# Fitting a nanobody to a deoxyribonucleoside 5'-monophosphate phosphatase

How do you grip a patch that mixes greasy helix side chains, exposed loop backbone and scattered charges? Burying nonpolar surface pays, but polar groups buried with it need partners. That is the problem on this target, a deoxyribonucleoside 5'-monophosphate phosphatase from Enterobacteriaceae (possibly one domain of it). All structures and effects here come from structure prediction, with no binding measured.

Target: MTWISTFTGRHFNYTAPSVDDVDIHDIAHHLSLINRFCGATHWPYSVAQHSIGASYLVPPEFAFEALMHDAHEAYVSDMMSPLKLLLPDYQRVENNVEVIVRLRYGLPLKTIYGHPRFCNTDF

Starting nanobody: EVQLVESGGGLVQAGDSLRLSCTASGRTSDDYVAAWFRQAPGKEREFVSVIVVSNGITDYADSVRGRFSISADSAKNTVYLQMNSLKPEDTAVYYCAVIPEDSGYSPRDRRNYDHWGQGTQVTVSS

Backbone model:
């Protein structure tokens, strides 16, 4: 089977993800326990902390999109970019999960640098 | 320029099913989002359903979730809305619209669509 049980007890299926499988309490809880950089920091630094920080770095009208930028990592974890380049199947799954989460919260389906809404912010 | 033609509307009784079609002519992009909106008399267009054609991911308004199903046939440039267990409150003109997947706009917001079909009337009697 290609699914997991989430913190709230929902089933999230990686091969057939549904918007209905997404819950903000799962996202918040999972991201608070997932550390960035594979843990290569002197102190714990969660994806949740990063997401909050990102929301303060943009104009208020983009704050929610910045807050949710890495929300899909609640289901696929935070993987370092050099490692992702070696794993095209993971990238495909990650992209599908990202689309599901973005649809759930009414966000644009991709973060596009240079798009009028983002002002070239790099997270 | 893409042109969108909706079809399949009609008059049905509550509990019946209908299948709407939206055919795009002048295909322009392989990666697009197709959506259905509806407009009841005196109301604004409201989101009904969306499909990300490249990977088949779908979403629905809460009012139709579990009753409506969106699908796409890329070979025919056609998007379908299967509407089951129809209710009188589903009575509306149904419109399809598309945007590129990489447009940077939310697909649920009607204001992000510039091109609409003419619409197809669905009337559900009690």
């Amino acid at each position: 089977m290609t699914w997991i049980s989430t913190f709230t007890g929902r089933h999230f299926n990686y091969t057939a993800p549904s918007v209905d499988d997404v819950d903000i309490h799962d996202i918040a809880h999972h991201l608070s326990l997932i550390n960035r950089f594979c843990g290569a920091t002197h102190w714990p630094y969660s994806v949740a902390q990063h997401s909050i920080g990102a929301s303060y770095l943009v104009p208020p009208e983009f704050a929610f999109e910045a807050l949710m930028h890495d929300a899909h990592e609640a289901y696929v974890s935070d993987m370092m970019s050099p490692l992702k380049l070696l794993l095209p199947d993971y990238q495909r799954v990650e992209n599908n999960v990202e689309v599901i989460v973005r649809l759930r919260y009414g966000l644009p389906l991709k973060t596009i640098y240079g798009h009028p809404r983002f002002c070239n912010t790099d997270f | 320029e893409v042109q969108l033609v909706e079809s399949g509307g009609g008059l049905v009784q509550a509990g019946d099913s209908l299948r709407l079609s939206c055919t795009a002519s002048g295909r322009t992009s392989d990666d697009y989002v197709a959506a259905w909106f509806r407009q009841a008399p005196g109301k604004e267009r409201e989101f009904v359903s969306v499909i990300v054609v490249s990977n088949g991911i779908t979403d629905y308004a809460d009012s139709v979730r579990g009753r409506f199903s969106i699908s796409a046939d890329s070979a025919k440039n056609t998007v379908y809305l299967q509407m089951n267990s129809l209710k009188p409150e589903d009575t509306a003109v149904y419109y399809c619209a598309v945007i590129p997947e990489d447009s940077g706009y939310s697909p649920r917001d009607r204001r992000n669509y510039d091109h609409w079909g003419q619409g197809t009337q669905v009337t559900v009697s009690s």

Numbering is sequential along each chain, not by an antibody scheme. Swaps are always in the nanobody, and each mutant is built on and compared with the current lead.

## Pro107Leu

Pro107, in the CDR3 loop, rests against target Leu109. Leucine here is predicted to impair binding. No reliable pose emerges, so contacts offer no explanation, though proline's ring may help shape the loop.

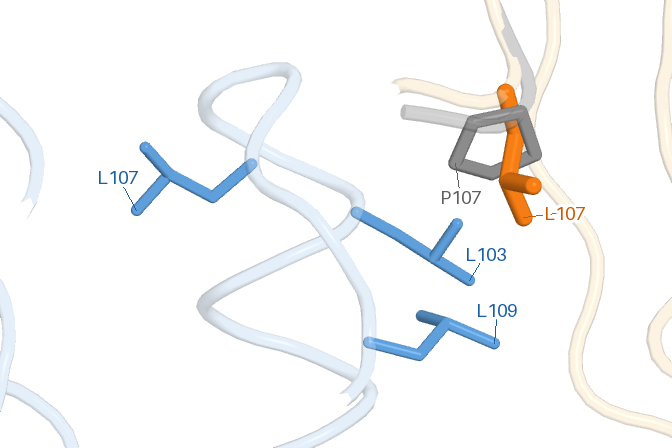
Pro107Leu near target Leu103, Leu107 and Leu109, with the old side chain gray, the new one orange and the target's residues blue. Each close-up shows one of several predicted models, with close polar atoms joined by dashes; the discussion ignores those that don't recur across predictions.

## Ser106Pro and Arg108Gln

In CDR3, Ser106 hydrogen-bonds to the backbone of target Gly106, while Arg108 grazes target Leu103 and Gly106. The pair is predicted to improve binding greatly and becomes the current lead.

Pro106 lies along target Gly106, Leu107 and Pro108, and Gln108 hydrogen-bonds to the backbone of target Leu103. The nanobody's Pro107 gains target Leu103, while its Val52 loses target Leu109. A stiffer loop and a neutral backbone partner could both help, but their shares are unknown.

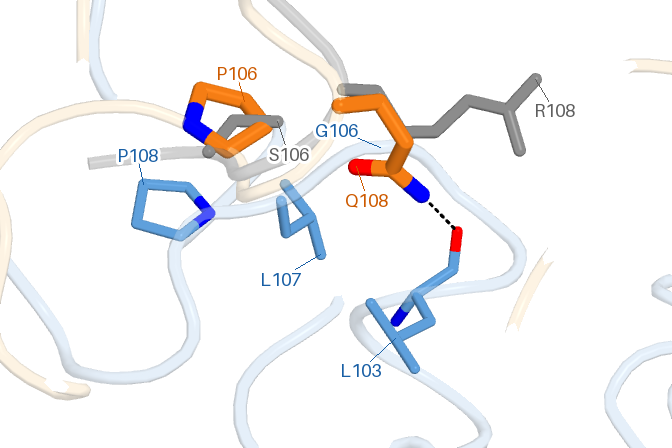
Ser106Pro and Arg108Gln beside target Leu103, Gly106, Leu107 and Pro108.

## Pro106Lys

Pro106 covers target residues 106 to 108. Replacing it with lysine is predicted to impair binding. Lysine reaches the same three residues, but the neighbouring Pro107 loses target Leu103, suggesting that proline's rigidity matters beyond its own contacts.

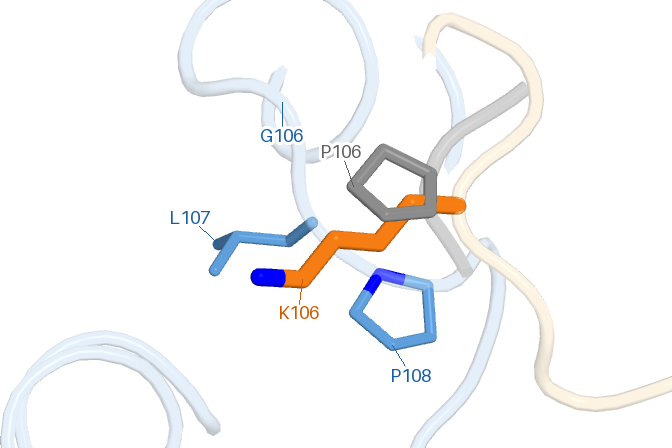
Pro106Lys against target Gly106, Leu107 and Pro108.

## Thr58Phe

Thr58, in CDR2, only brushes target Val19 and Leu103. Predicted binding is essentially unchanged with phenylalanine, and the swap is not kept. The ring stays equally peripheral, and a new backbone hydrogen bond from nanobody Gly104 to target Arg117 brings no evident benefit.

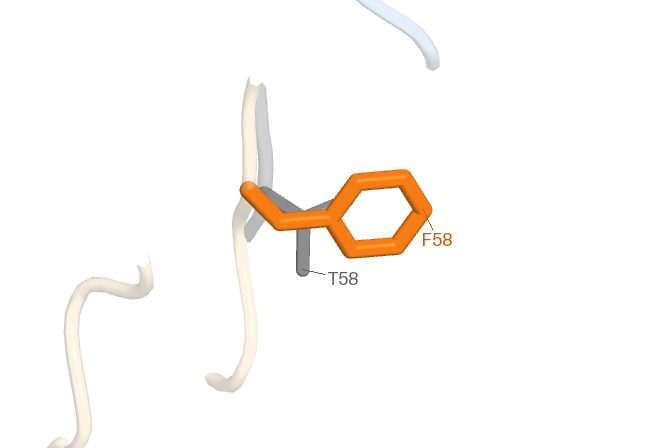
Thr58Phe, with no target residue close enough to draw.

## Glu101Phe

Glu101, in CDR3, makes glancing contact with target Leu109. This swap is predicted to improve binding and joins the current lead. Phe101 settles against target Val99, Leu109 and Lys110. An aromatic ring probably suits those aliphatic groups, including lysine's carbon chain, better than a carboxylate that prefers water.

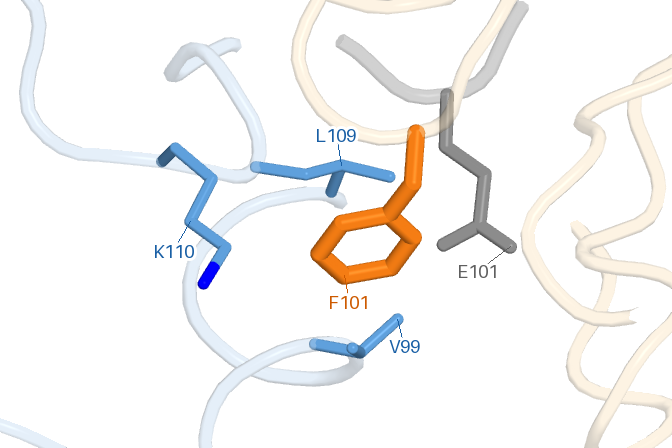
Glu101Phe among target Val99, Leu109 and Lys110.

## Ile57Val and Phe101Tyr

Ile57, in CDR2, contacts target Asn96, Val99 and Ile100, while Phe101 meets target Val99, Leu109 and Lys110. Together, the swaps are predicted to impair binding.

Tyr101 keeps its partners, but Val57 trades target Asn96 for Leu103. Nanobody Ser103 and Tyr105 also lose target Arg117 and Phe118, respectively. The shorter side chain or the added hydroxyl could be responsible.

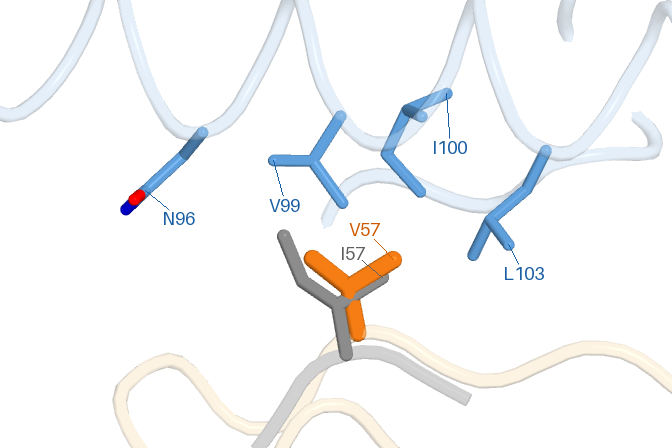
Ile57Val by target Asn96, Val99, Ile100 and Leu103.

## Ile57Leu and Thr58Phe

Ile57 sits on target Asn96, Val99 and Ile100, with Thr58 at the fringe by target Val19 and Leu103. This mutant is predicted to improve binding, and both swaps carry forward.

Leu57 keeps all three partners and adds target Pro17, while Phe58 remains marginal. The gain comes despite lost CDR3 contacts with target Lys110, Arg117 and Phe118. Leucine's different branching may fit better, since Thr58Phe alone was neutral earlier, but Ile57Leu is never tested separately.

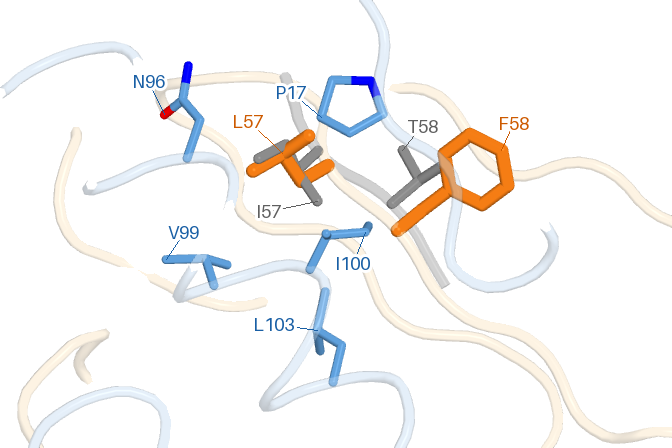
Ile57Leu and Thr58Phe near target Pro17, Asn96, Val99, Ile100 and Leu103.

## Phe58Gln and Asp59Val

Phe58 skims target Val19, Ile100 and Leu103, and its CDR2 neighbour Asp59 leans on target Val19 and Leu103. The pair is predicted to impair binding severely. Both new residues keep those contacts, although nanobody Phe101 loses target Lys110. That hardly explains so large a drop.

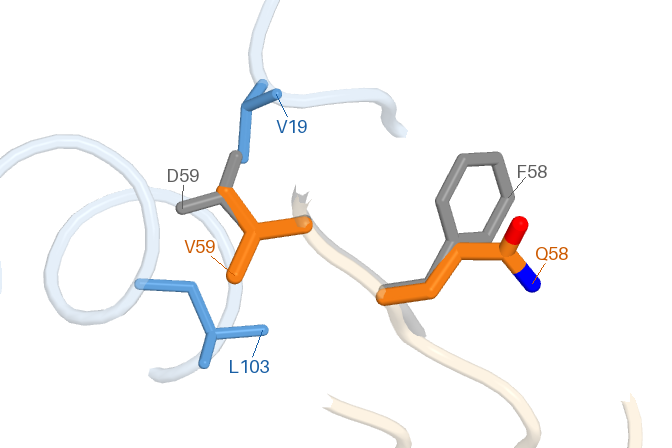
Asp59Val and Phe58Gln beside target Val19 and Leu103.

## Leu57Thr and Tyr105Glu

Leu57 spans target Pro17, Asn96, Val99 and Ile100, whereas Tyr105 in CDR3 just reaches target Pro108. These swaps are predicted to impair binding sharply.

Thr57 retains only target Ile100, and Glu105 merely grazes target Pro108 and Arg117. Lost nonpolar packing at 57 is a plausible cause, though the new charge may contribute.

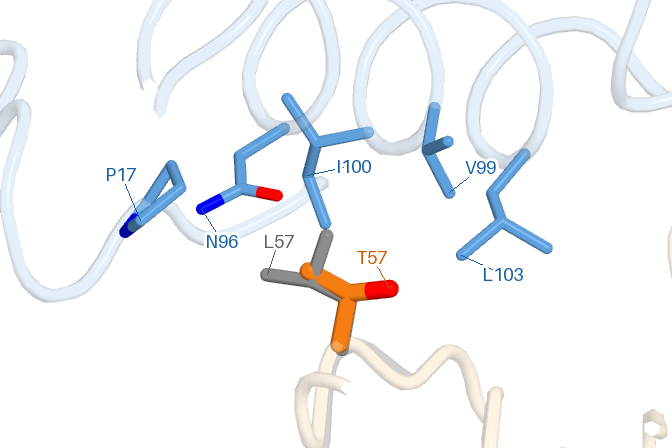
Leu57Thr near target Pro17, Asn96, Val99, Ile100 and Leu103.

## Pro107Leu with Pro106 present

Pro107 still contacts target Leu109, now as the second of two prolines. Here leucine is predicted to impair binding heavily.

It keeps that contact, but nanobody Pro106 loses target Gly106 and Leu107, and Gln108 loses its hydrogen bond to the target backbone. Proline at 107 seems to position both neighbours.

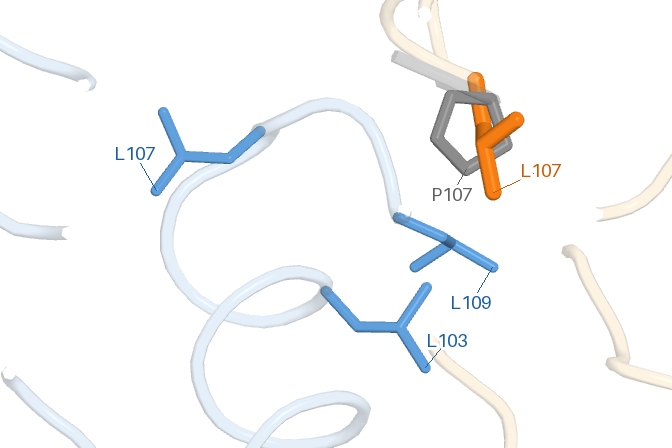
Pro107Leu amid target Leu103, Leu107 and Leu109.

## Leu57Val and Gly104Asn

Leu57 bridges target Pro17 and the helix carrying Asn96, while Gly104 in CDR3 lightly touches target Pro108 and Ile112. The combination is predicted to impair binding markedly.

Val57 holds only target Val99 and Ile100. Asn104 hydrogen-bonds to target His115 and, through backbone, to Arg117. Those additions apparently cannot offset reduced packing at 57, the loss of glycine's flexibility, or both.

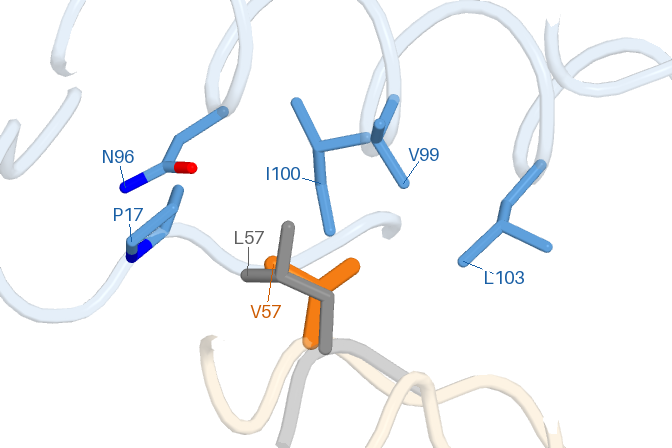
Leu57Val beside target Pro17, Asn96, Val99, Ile100 and Leu103.

## Asp102Ser and Tyr105Lys

These CDR3 residues have only faint contacts, Asp102 with target Lys110 and Tyr105 with target Pro108. Changing both is predicted to impair binding drastically. The complex has no trustworthy pose, so blaming added positive charge near target Lys110 would be a guess.

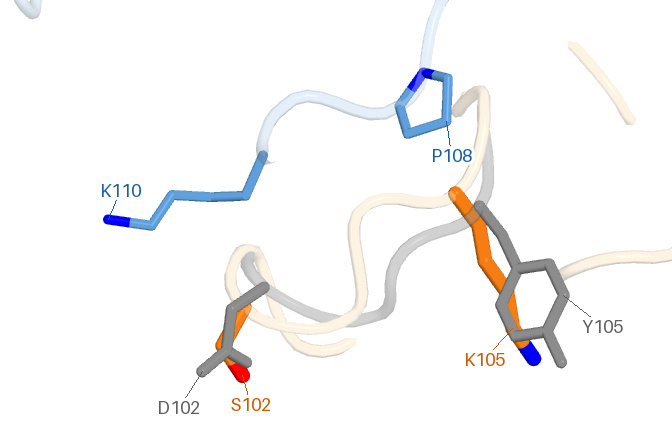
Asp102Ser and Tyr105Lys laid onto the earlier design's pose, by target Pro108 and Lys110.

## Leu57His and Phe58Val

Leu57 nestles among target Pro17, Asn96, Val99 and Ile100, with Phe58 at the edge. This mutant is predicted to impair binding substantially.

His57 keeps three of those partners and hydrogen-bonds to the backbone of target Asn96, but nanobody Asn55 loses its own bond to that residue. Val58 no longer reaches target Ile100. A polar ring may suit this mostly greasy spot poorly, though either swap could be costly.

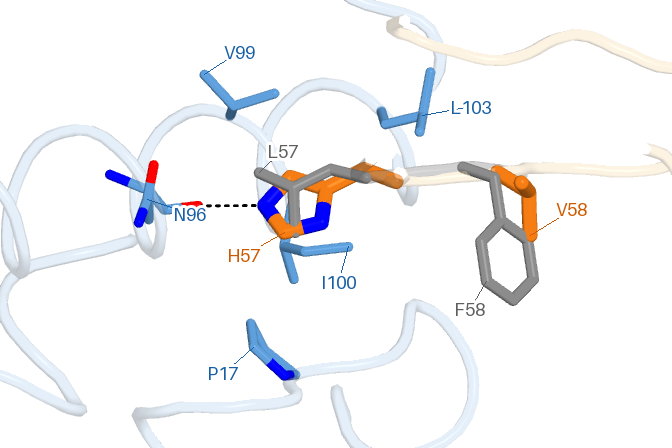
Leu57His and Phe58Val near target Pro17, Asn96, Val99, Ile100 and Leu103.

## Phe58Trp and Asp102Arg

Phe58 borders target Val19, Ile100 and Leu103, and Asp102 grazes target Lys110. The two swaps are predicted to impair binding by a wide margin.

Trp58 meets target Ser18 instead, and nanobody Asp59 loses target Leu103. Arg102 stays near target Lys110, so charge repulsion and a displaced CDR2 are both candidates.

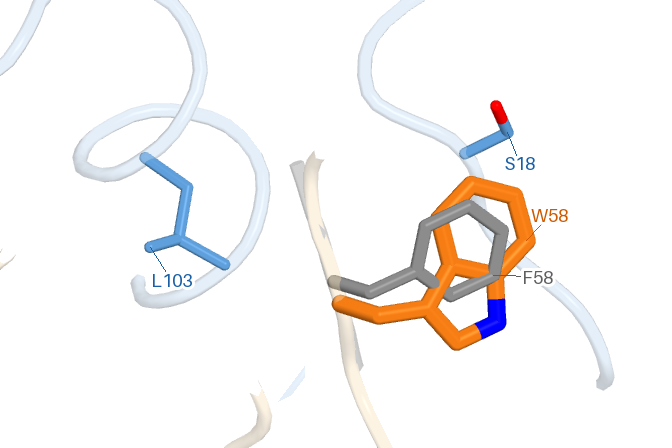
Phe58Trp with target Ser18 and Leu103.

## Phe58Leu

Phe58 has just its light contacts with target Val19, Ile100 and Leu103. Leucine is predicted to impair binding. It keeps all three, but nanobody Asp59 loses target Leu103. Perhaps phenylalanine helps position its neighbours once Leu57 is present.

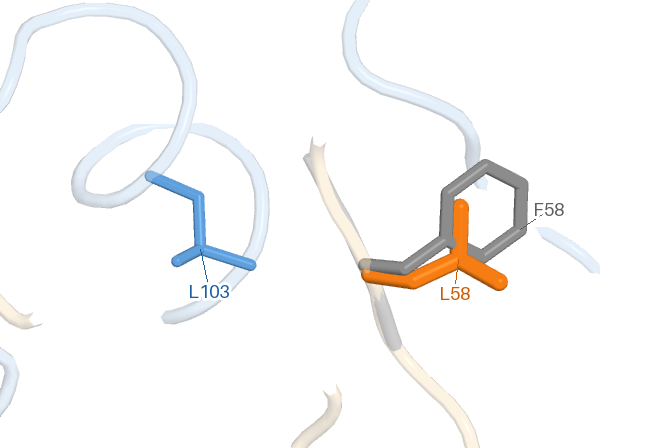
Phe58Leu next to target Leu103.

## Val33Leu and Phe58Leu

Val33, in CDR1, brushes target Leu109, and Phe58 skirts target Val19, Ile100 and Leu103. This pair is predicted to impair binding strongly.

Leu33 now presses against target Leu109, while Leu58 stays peripheral. The drop exceeds that for Phe58Leu alone, suggesting that extra bulk at 33 hurts despite the closer contact.

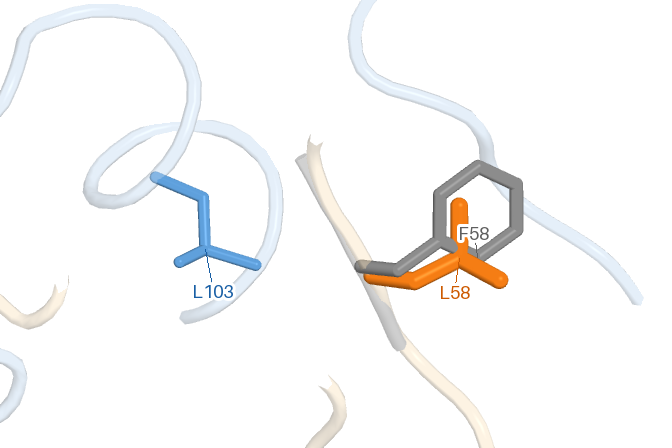
Phe58Leu near target Leu103, in the mutant also carrying Val33Leu.

## Leu57Trp and Tyr105Phe

Leu57 occupies its spot between target Pro17 and Ile100, and Tyr105 grazes target Pro108. The swaps are predicted to impair binding greatly.

The nanobody adopts a different pose, with Trp57 against target Thr41, Pro44 and Tyr45, and Phe105 near target Phe37. Tryptophan may be too large for the original site, although it is not tested alone.

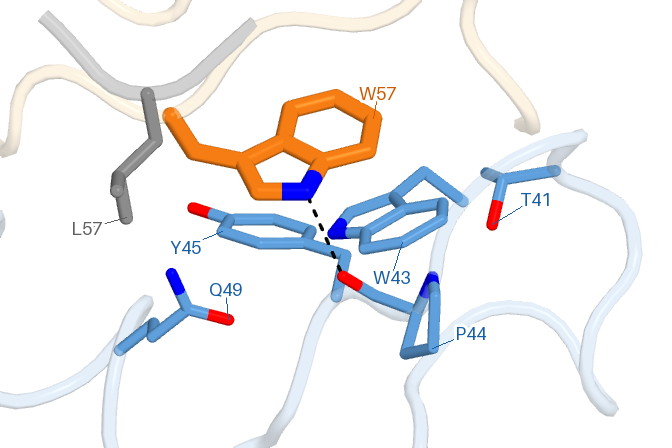
Leu57Trp by target Thr41, Trp43, Pro44, Tyr45 and Gln49, with the old binder laid onto the new pose.

## Val52Trp and Tyr105Ile

Val52, in CDR2, lies just within reach of target Val99 and Leu109, as Tyr105 does of target Pro108. Together the swaps are predicted to impair binding severely. No dependable pose results, leaving crowding by tryptophan as only one possibility.

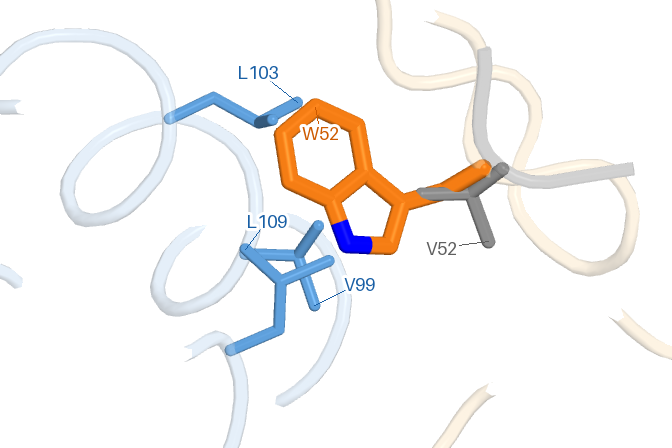
Val52Trp laid onto the earlier design's pose, near target Val99, Leu103 and Leu109.

## What this target wants

The best design carries Ile57Leu, Thr58Phe, Glu101Phe, Ser106Pro and Arg108Gln. Its modelled interface is confident, and it is predicted to bind far better than the start.

Final nanobody: EVQLVESGGGLVQAGDSLRLSCTASGRTSDDYVAAWFRQAPGKEREFVSVIVVSNGLFDYADSVRGRFSISADSAKNTVYLQMNSLKPEDTAVYYCAVIPFDSGYPPQDRRNYDHWGQGTQVTVSS

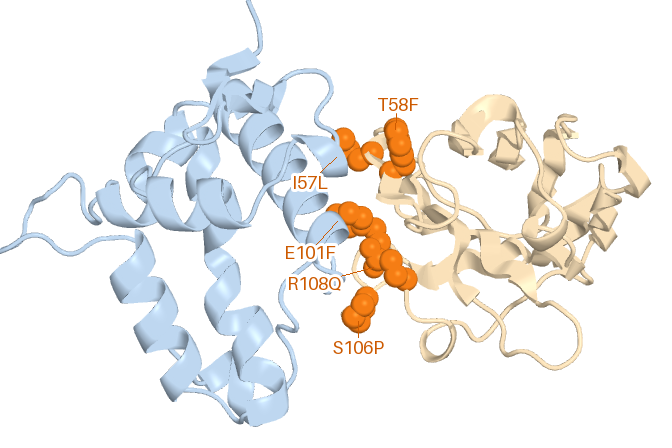
The final complex, with the target pale blue, the nanobody pale orange and side chains that differ from the start as orange spheres.

The predictions favor well-fitted nonpolar side chains at the centre: leucine at 57 against target Pro17, Asn96, Val99 and Ile100, and phenylalanine at 101 against target Val99, Leu109 and Lys110. Along the target's loop they favor prolines at 106 and 107, followed by Gln108 bonding to the backbone of target Leu103. Phenylalanine is preferred at 58 in this setting, despite its light contact.

Polar anchors complete the modelled interface, though none is tested by a swap. Nanobody Asn55 hydrogen-bonds to target Asn96, while framework Tyr60 and Arg65 hold target Asp20 through a hydrogen bond and a salt bridge.

The predictions argue against replacing either proline and, less firmly because those swaps come in pairs, against smaller, polar or oversized residues at 57, bulk at 33 or 52, and changes at 59, 102, 104 or 105. Extra contacts alone do not ensure better predicted binding.